# A nanobody on the strand and helix of a heavy-metal-associated domain

The starting design is a nanobody that lays its CDR3 loop along a strand of its target and across a neighbouring helix. That target is a heavy-metal-associated domain-containing protein from Pseudomonadota.

Target sequence: MKSIDLRVEGMTCASCVRHVNSALASVAGVDEVSIDLATGRVRVSGDADAQALVAALQDAGYPARREASAPEASKARGCGGGSCCCH

Starting nanobody: QVQLQESGGGLVQAGGSLRLSCAASGHSSSIHTMGWFRQAPGKEREFVGAIRWSGGSTSYADSVKDRFTISRDNAKNTVYLEMNNLKPEDTAVYYCAAASYHTNVYYYAEVYEYWGQGTQVTVSS

Co-folded model of the target and the binder:
């Protein structure tokens, strides 16, 4: 099971959130959808193809792109465990 | 399709307690968020509270915070609304709602895909 992060534009109201979910749910392999209206971030888990997800959103009127899944860069070279860093 | 059925409504005196239930059936394994809303006569439907299906985190409207508690029974696909210290202003039709996804705007009715029929709660003074 994998997770795909998308940036979705055009979600201006709560009704848009429901419509975005409906478009994504139509794609084979979608298990779980998480939508953040304020940021436009959408996370999709399952086996769905990222290009199919973007295409479904674009067909529904919501421009979207796949976003790099690196919201946390805290593991670049620093402490990896214990209480050695970050306070 | 998901079907939701509320139960537990009724007449209760001010200061009393009541527990509502919302049972989910059908394709209920697709539910990720459940919420409670209420509508008093002559008013718009308002958010009461919500619970995430996984993890069980809850959120409440300020007007019911500390008086109402939402919980769920993992084995029965059922969500409860425990209402304590009820006031006449809590009188309304209470609706449960469900969504097949997670969202940070769970307090808007428009994000919910499935709705129950509503159960009347009347709080007498």
């Amino acid at each position: 099971m994998k997770s795909i992060d998308l940036r979705v534009e055009g979600m201006t109201c709560a009704s848009c959130v429901r419509h975005v979910n409906s478009a994504l749910a139509s794609v084979a392999g979608v298990d779980e959808v998480s939508i953040d209206l304020a940021t436009g971030r959408v996370r999709v888990s399952g086996d769905a193809d990222a290009q199919a997800l973007v295409a479904a959103l674009q067909d529904a009127g919501y421009p979207a792109r796949r976003e790099a899944s690196a919201p946390e860069a805290s593991k670049a070279r620093g402490c990896g465990g214990g209480s050695c860093c970050c306070h | 399709q998901v079907q939701l059925q509320e139960s537990g409504g009724g007449l209760v005196q001010a200061g009393g307690s009541l527990r509502l239930s919302c049972a989910a059936s059908g394709h209920s394994s697709s539910i990720h968020t459940m919420g409670w809303f209420r509508q008093a006569p002559g008013k718009e439907r308002e958010f009461v509270g919500a619970i995430r299906w996984s993890g069980g985190s809850t959120s409440y409207a300020d007007s019911v915070k500390d008086r109402f508690t939402i919980s769920r029974d993992n084995a029965k696909n059922t969500v409860y609304l425990e209402m304590n210290n009820l006031k006449p202003e809590d009188t309304a039709v209470y609706y449960c709602a469900a969504a097949s996804y997670h969202t940070n705007v769970y307090y808007y009715a428009e994000v919910y895909e499935y709705w129950g029929q509503g159960t009347q709660v009347t709080v007498s003074s």

All structures and binding effects here are computed, not measured. Numbering runs sequentially along each chain, with no antibody scheme.

The binder's His102 and Asn104 pair backbone to backbone with the target's strand, which includes Val33 and Ile35, while its Tyr101 lies between strand and helix. Binder residues 108 and 110–113 meet the helix from Ala14 to Asn21. Each design modifies the baseline, the best so far, which at first is this nanobody.

## Along the strand

If a design with His32Asp and Tyr101Leu were built, would it outbind the baseline? Probably not; it is predicted to fall far short, with no dependable pose. The binder's His32 rests against the target's Glu32, where aspartate would bring a like charge. Leucine may also cover less of the target's Val17, Asn21, Val33 and Ile35 than tyrosine does. Either could be responsible.

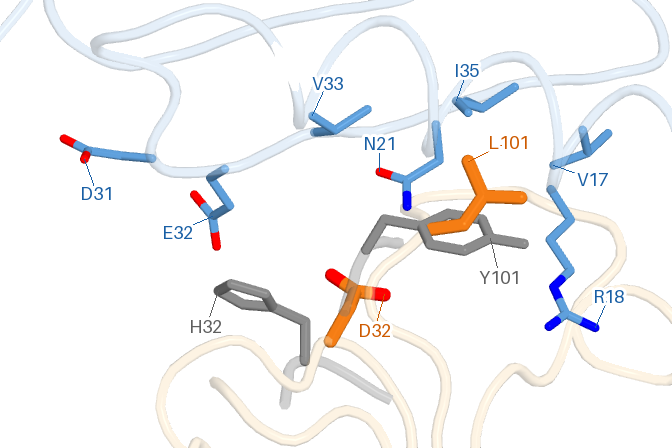
His32Asp and Tyr101Leu laid onto the earlier pose near target Val17, Asn21, Glu32 and Ile35, with old side chains gray, new ones orange and target residues blue. Throughout, dashed lines are the polar contacts of just the one model drawn; the text follows the consensus of the predictions, so the two can differ.

What do Tyr101Trp and Asn104Arg do to binding? The prediction is a large reduction, and no clear pose emerges. Tryptophan may be too bulky for the tyrosine's site. The binder's Asn104 hydrogen-bonds to the target's Asp36 and Leu37 backbone, a close fit that a long arginine might not reproduce.

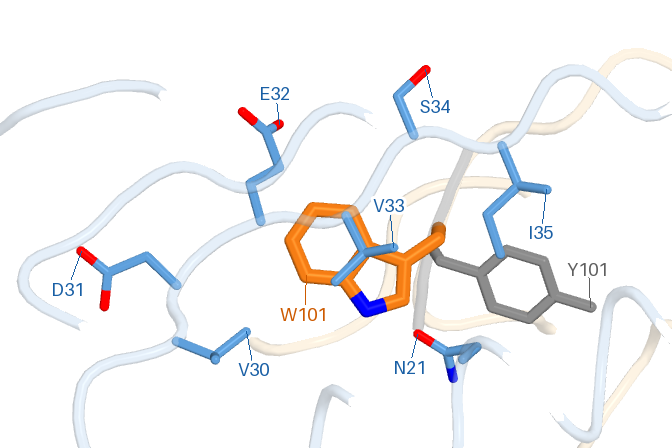
Tyr101Trp laid onto the earlier pose, beside target Asn21, Val33 and Ile35.

Are Asn104Tyr and Glu113Ile good or bad for binding? Very bad, as modelled, and the binder's placement becomes uncertain. A large ring replaces the compact amide by the target's Asp36, while isoleucine cannot keep Glu113's hydrogen bond to the target's Asn21. Both losses could contribute.

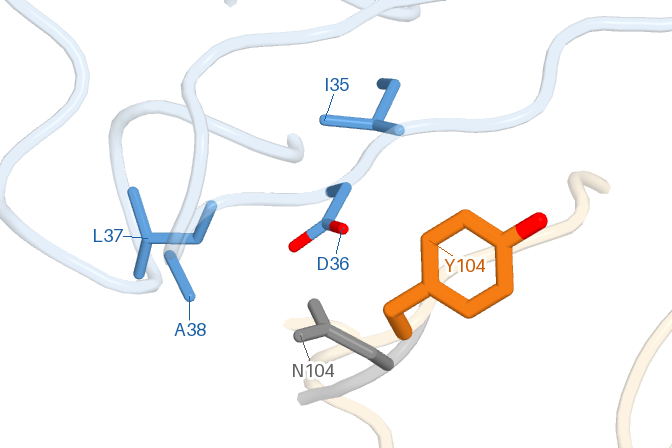
Asn104Tyr beside target Ile35, Asp36, Leu37 and Ala38.

Would His102Asn mature affinity? No, predicted affinity stays about flat. Asparagine keeps the backbone pairing with the target's Val33 and Ile35 and adds a hydrogen bond to its Ser34, while the binder's Tyr101 gains contact with the target's Arg18. Perhaps the backbone does most of the work here. The baseline keeps histidine.

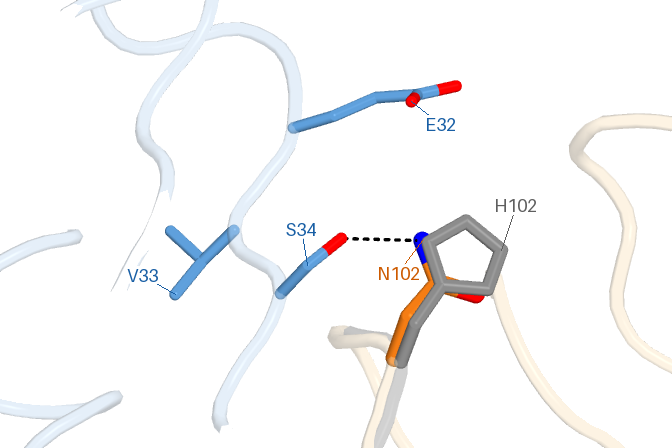
His102Asn with target Glu32, Val33 and Ser34.

## The helix face

Assuming Ser100Leu were made, would it beat the baseline? Probably not; binding is predicted to weaken, and the pose is unresolved. The binder's serine hydrogen-bonds to the target's Asn21. Leucine is larger and has no hydroxyl, so it may suit this polar spot poorly.

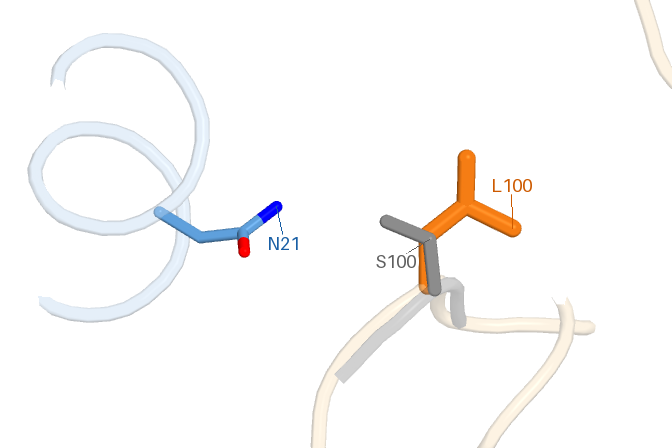
Ser100Leu beside target Asn21.

How does binding respond to Glu110Leu and Tyr112Glu? It drops sharply in the model, which finds no reliable arrangement. In the baseline, Glu110 touches the target's Ala14, and Tyr112's backbone hydrogen-bonds to the target's Arg18. A glutamate near arginine sounds attractive, but losing the ring might unsettle the loop. The two effects cannot be separated.

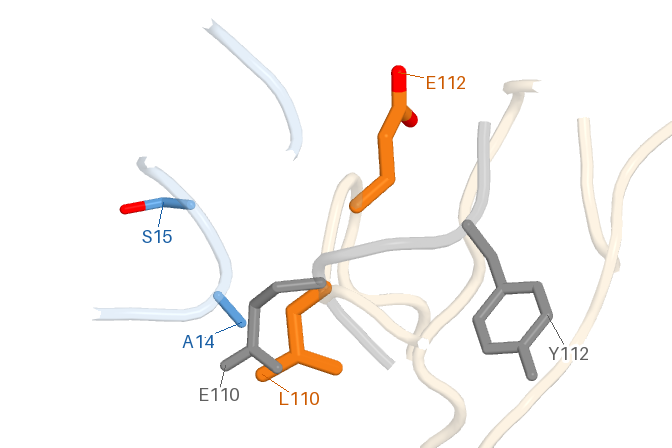
Glu110Leu and Tyr112Glu, with target Ala14 and Ser15.

## CDR1 and the target's Glu32

Good or bad for binding: His32Arg? Good, by prediction. Histidine only leans on the target's Glu32, whereas arginine keeps that contact and adds a salt bridge. A long, positively charged side chain is a natural partner for this carboxylate, which probably explains the gain. The design becomes the baseline.

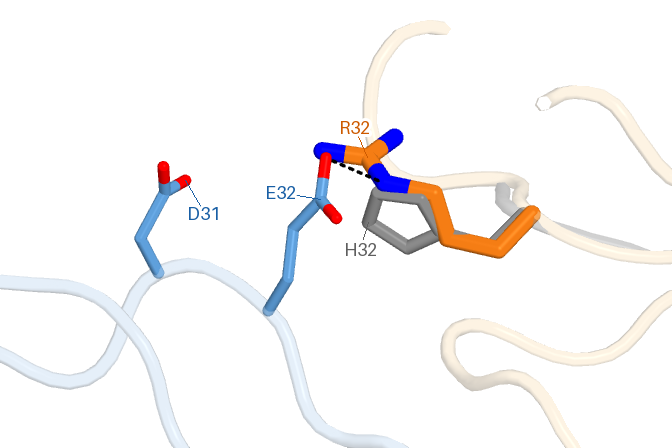
His32Arg beside target Asp31 and Glu32.

## CDR3 across the site

Would Tyr101Phe with Glu113Tyr count as affinity maturation? No, the pair erodes predicted affinity and leaves the pose in doubt. Phenylalanine keeps the ring between helix and strand but drops its hydroxyl. Tyrosine at 113 replaces the carboxylate bonded to the target's Asn21, so the hydroxyl cannot be singled out.

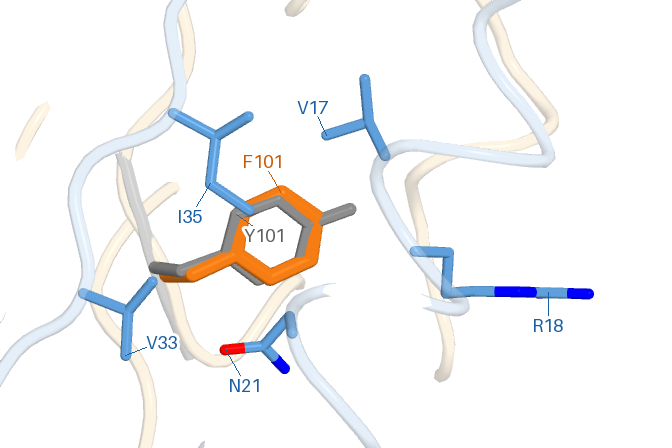
Tyr101Phe among target Val17, Arg18, Asn21, Val33 and Ile35.

Would a design carrying Tyr112Trp and Glu113Ser outdo the baseline? Probably not; it is expected to fall short, and has no trustworthy pose. The larger ring could shift the backbone that meets the target's Arg18, and serine may be too short to reach the target's Asn21 as glutamate does.

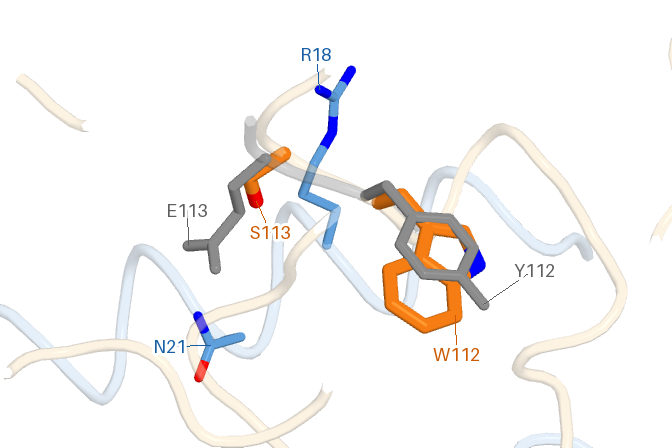
Tyr112Trp and Glu113Ser near target Arg18 and Asn21.

What follows from Asn104Arg with Val111Ile? Computed binding is greatly reduced, with no settled pose. Isoleucine adds just one carbon where valine touches the target's Ala14. Arginine, now in its second poorly performing pair, is the likelier suspect despite the target's acidic Asp36 nearby, though it is never tested alone.

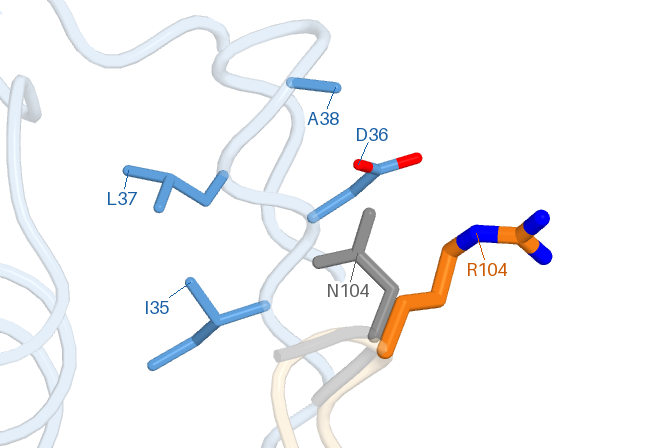
Asn104Arg beside target Ile35, Asp36, Leu37 and Ala38.

Is Tyr112Phe good or bad for binding? Bad, in the model. The backbone hydrogen bond to the target's Arg18 gives way to a glancing contact. Why removing a side-chain hydroxyl should break a backbone bond is unclear from the contacts; it may help hold the loop's shape.

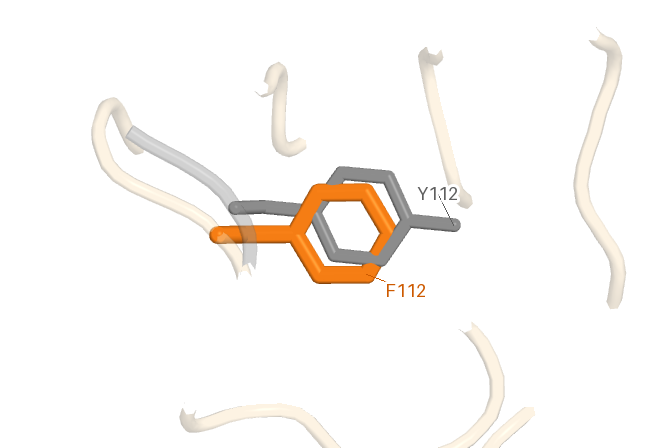
Tyr112Phe, with no target residue near enough to draw.

## The strand and the loop beyond it

Do Thr33Ile and His102Asn together mature affinity? Yes, predicted affinity improves, and both enter the baseline. The binder's residue 33, in CDR1, makes no lasting target contact in either form. Asn102 keeps the strand pairing and now hydrogen-bonds to the target's Glu32. His102Asn alone was neutral before Arg32 arrived, so the gain could reflect that new setting, an indirect effect of isoleucine, or both.

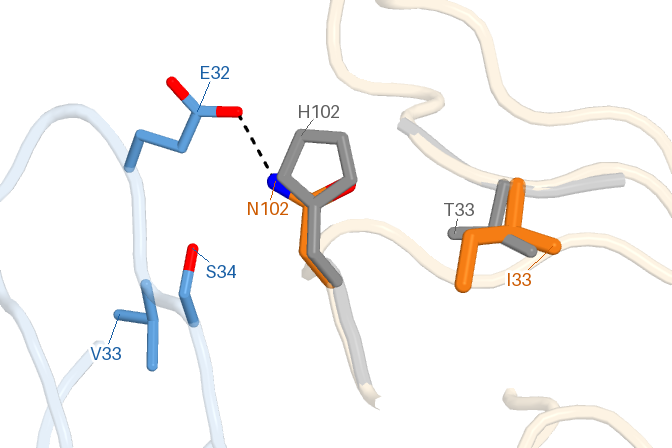
Thr33Ile and His102Asn, with target Glu32, Val33 and Ser34.

If Tyr101Thr and Thr103Ser were built in, would they beat the baseline? Probably not; the computed loss is large, and no convincing pose is found. Threonine is probably too small to replace a ring spanning the target's Val17, Arg18, Asn21, Val33 and Ile35. Serine retains a hydroxyl that could, like Thr103's, bond to the target's Ile35 backbone, so position 101 is the more plausible cause.

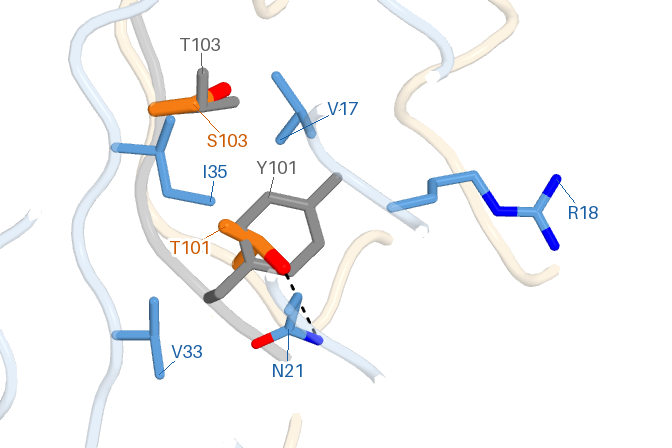
Tyr101Thr and Thr103Ser, with target Val17, Arg18, Asn21, Val33 and Ile35.

What is the effect of Ser54Arg with Asn104Asp? Predicted binding is enhanced, and both are carried forward. In CDR2, a serine with no stable target contact becomes an arginine salt-bridged to the target's Glu32. Asp104 gives up the hydrogen bond to the target's Asp36 and sits near its like charge, but keeps the backbone pairing and bonds to the backbone of both Leu37 and Ala38.

Elsewhere, the binder's Asn102 gains a bond to the target's Ser34, while its Tyr101 and Glu110 lose touch with the target's Arg18 and Ser15, respectively. Either substitution could account for the improvement.

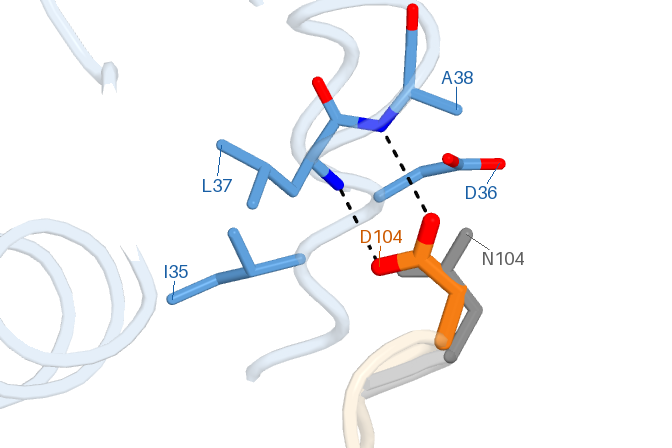
Asn104Asp beside target Ile35, Asp36, Leu37 and Ala38.

Good or bad for binding: Asp104Thr? Bad, according to the prediction. Threonine removes the like charge and hydrogen-bonds to the target's Asp36, but loses the bonds to the Leu37 and Ala38 backbone. The binder's Val105 also slips off the target's Val17. Engaging the loop's backbone, as asparagine and aspartate both do, seems to matter more than pleasing Asp36.

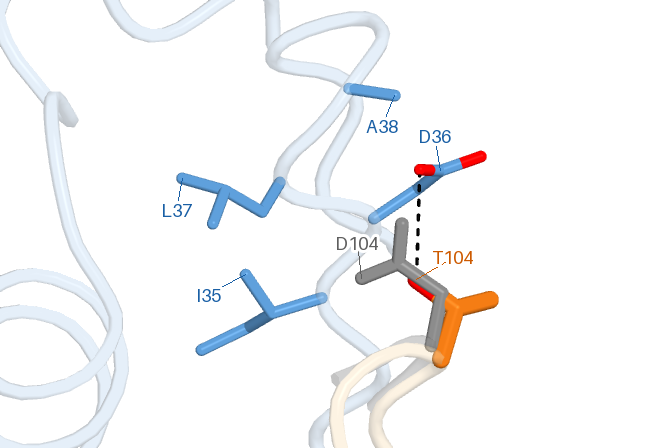
Asp104Thr beside target Ile35, Asp36, Leu37 and Ala38.

## The rim of the interface

Would Tyr108Met and Val111Gln mature affinity? No, modelled affinity falls steeply and the pose is undetermined. Both original side chains lie against the target's small, nonpolar Ala14. A flexible methionine and a polar glutamine may enclose it less well than a ring and a branched valine.

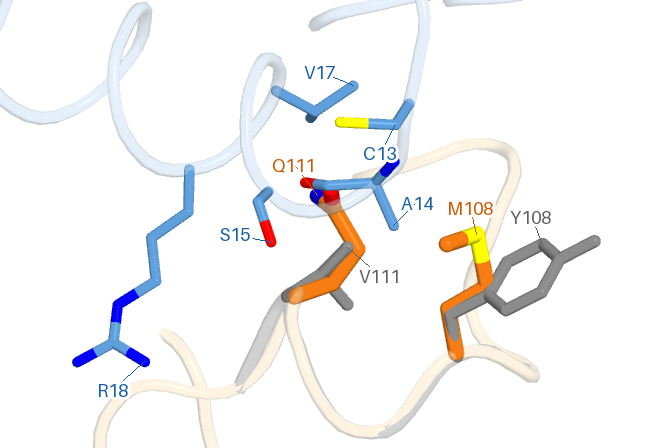
Tyr108Met and Val111Gln laid onto the earlier pose near target Cys13, Ala14, Ser15 and Val17.

Assuming Ser28Thr were made, would it outbind the baseline? Probably not; the two are predicted to be about even. Neither residue at this CDR1 position stays in contact with the target, so the extra methyl has little to act on. Serine remains.

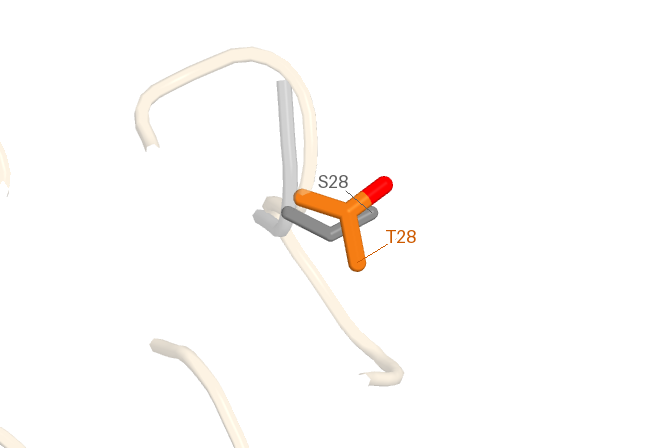
Ser28Thr, with no target residue near enough to draw.

## What this target wants

The best design carries His32Arg, Thr33Ile, Ser54Arg, His102Asn and Asn104Asp. It is predicted to bind far better than the starting nanobody, with a confidently modelled interface.

Final nanobody: QVQLQESGGGLVQAGGSLRLSCAASGHSSSIRIMGWFRQAPGKEREFVGAIRWRGGSTSYADSVKDRFTISRDNAKNTVYLEMNNLKPEDTAVYYCAAASYNTDVYYYAEVYEYWGQGTQVTVSS

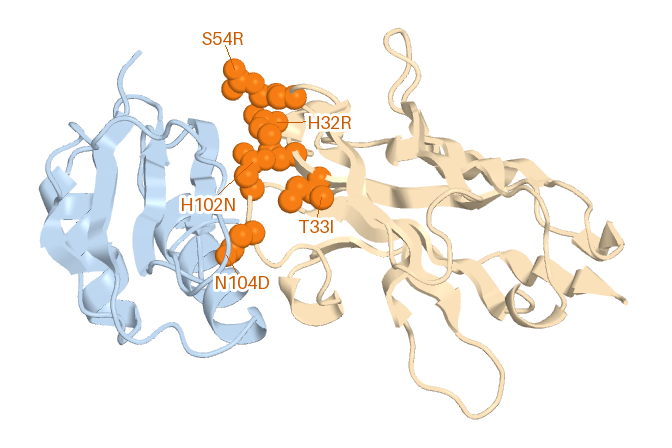
The final complex, with the target pale blue, the binder pale orange and side chains that differ from the start as orange spheres.

The predictions favor positive charge around the target's Glu32, supplied by the binder's Arg32 and Arg54, although only Arg32 is tested alone. They favor keeping binder residues 102–104 aligned with the strand, with a compact polar side chain at 104 that can bond to the target's loop backbone. Aspartate and asparagine both do so, whereas threonine does not, and designs with arginine or tyrosine there fare poorly.

Between strand and helix, they favor the binder's Tyr101 and a nonpolar Val105. On the helix, they favor keeping Tyr108, Glu110 and Val111 around the target's Ala14, and Tyr112 by its Arg18. Ser100 and Glu113 also seem worth retaining, though their early bonds to the target's Asn21 do not feature in the final interface. Much of this rests on paired substitutions, but the modelled pattern is to avoid acid at binder position 32, bulk at 100 or 104, and replacing the CDR3 tyrosines at 101, 108 and 112.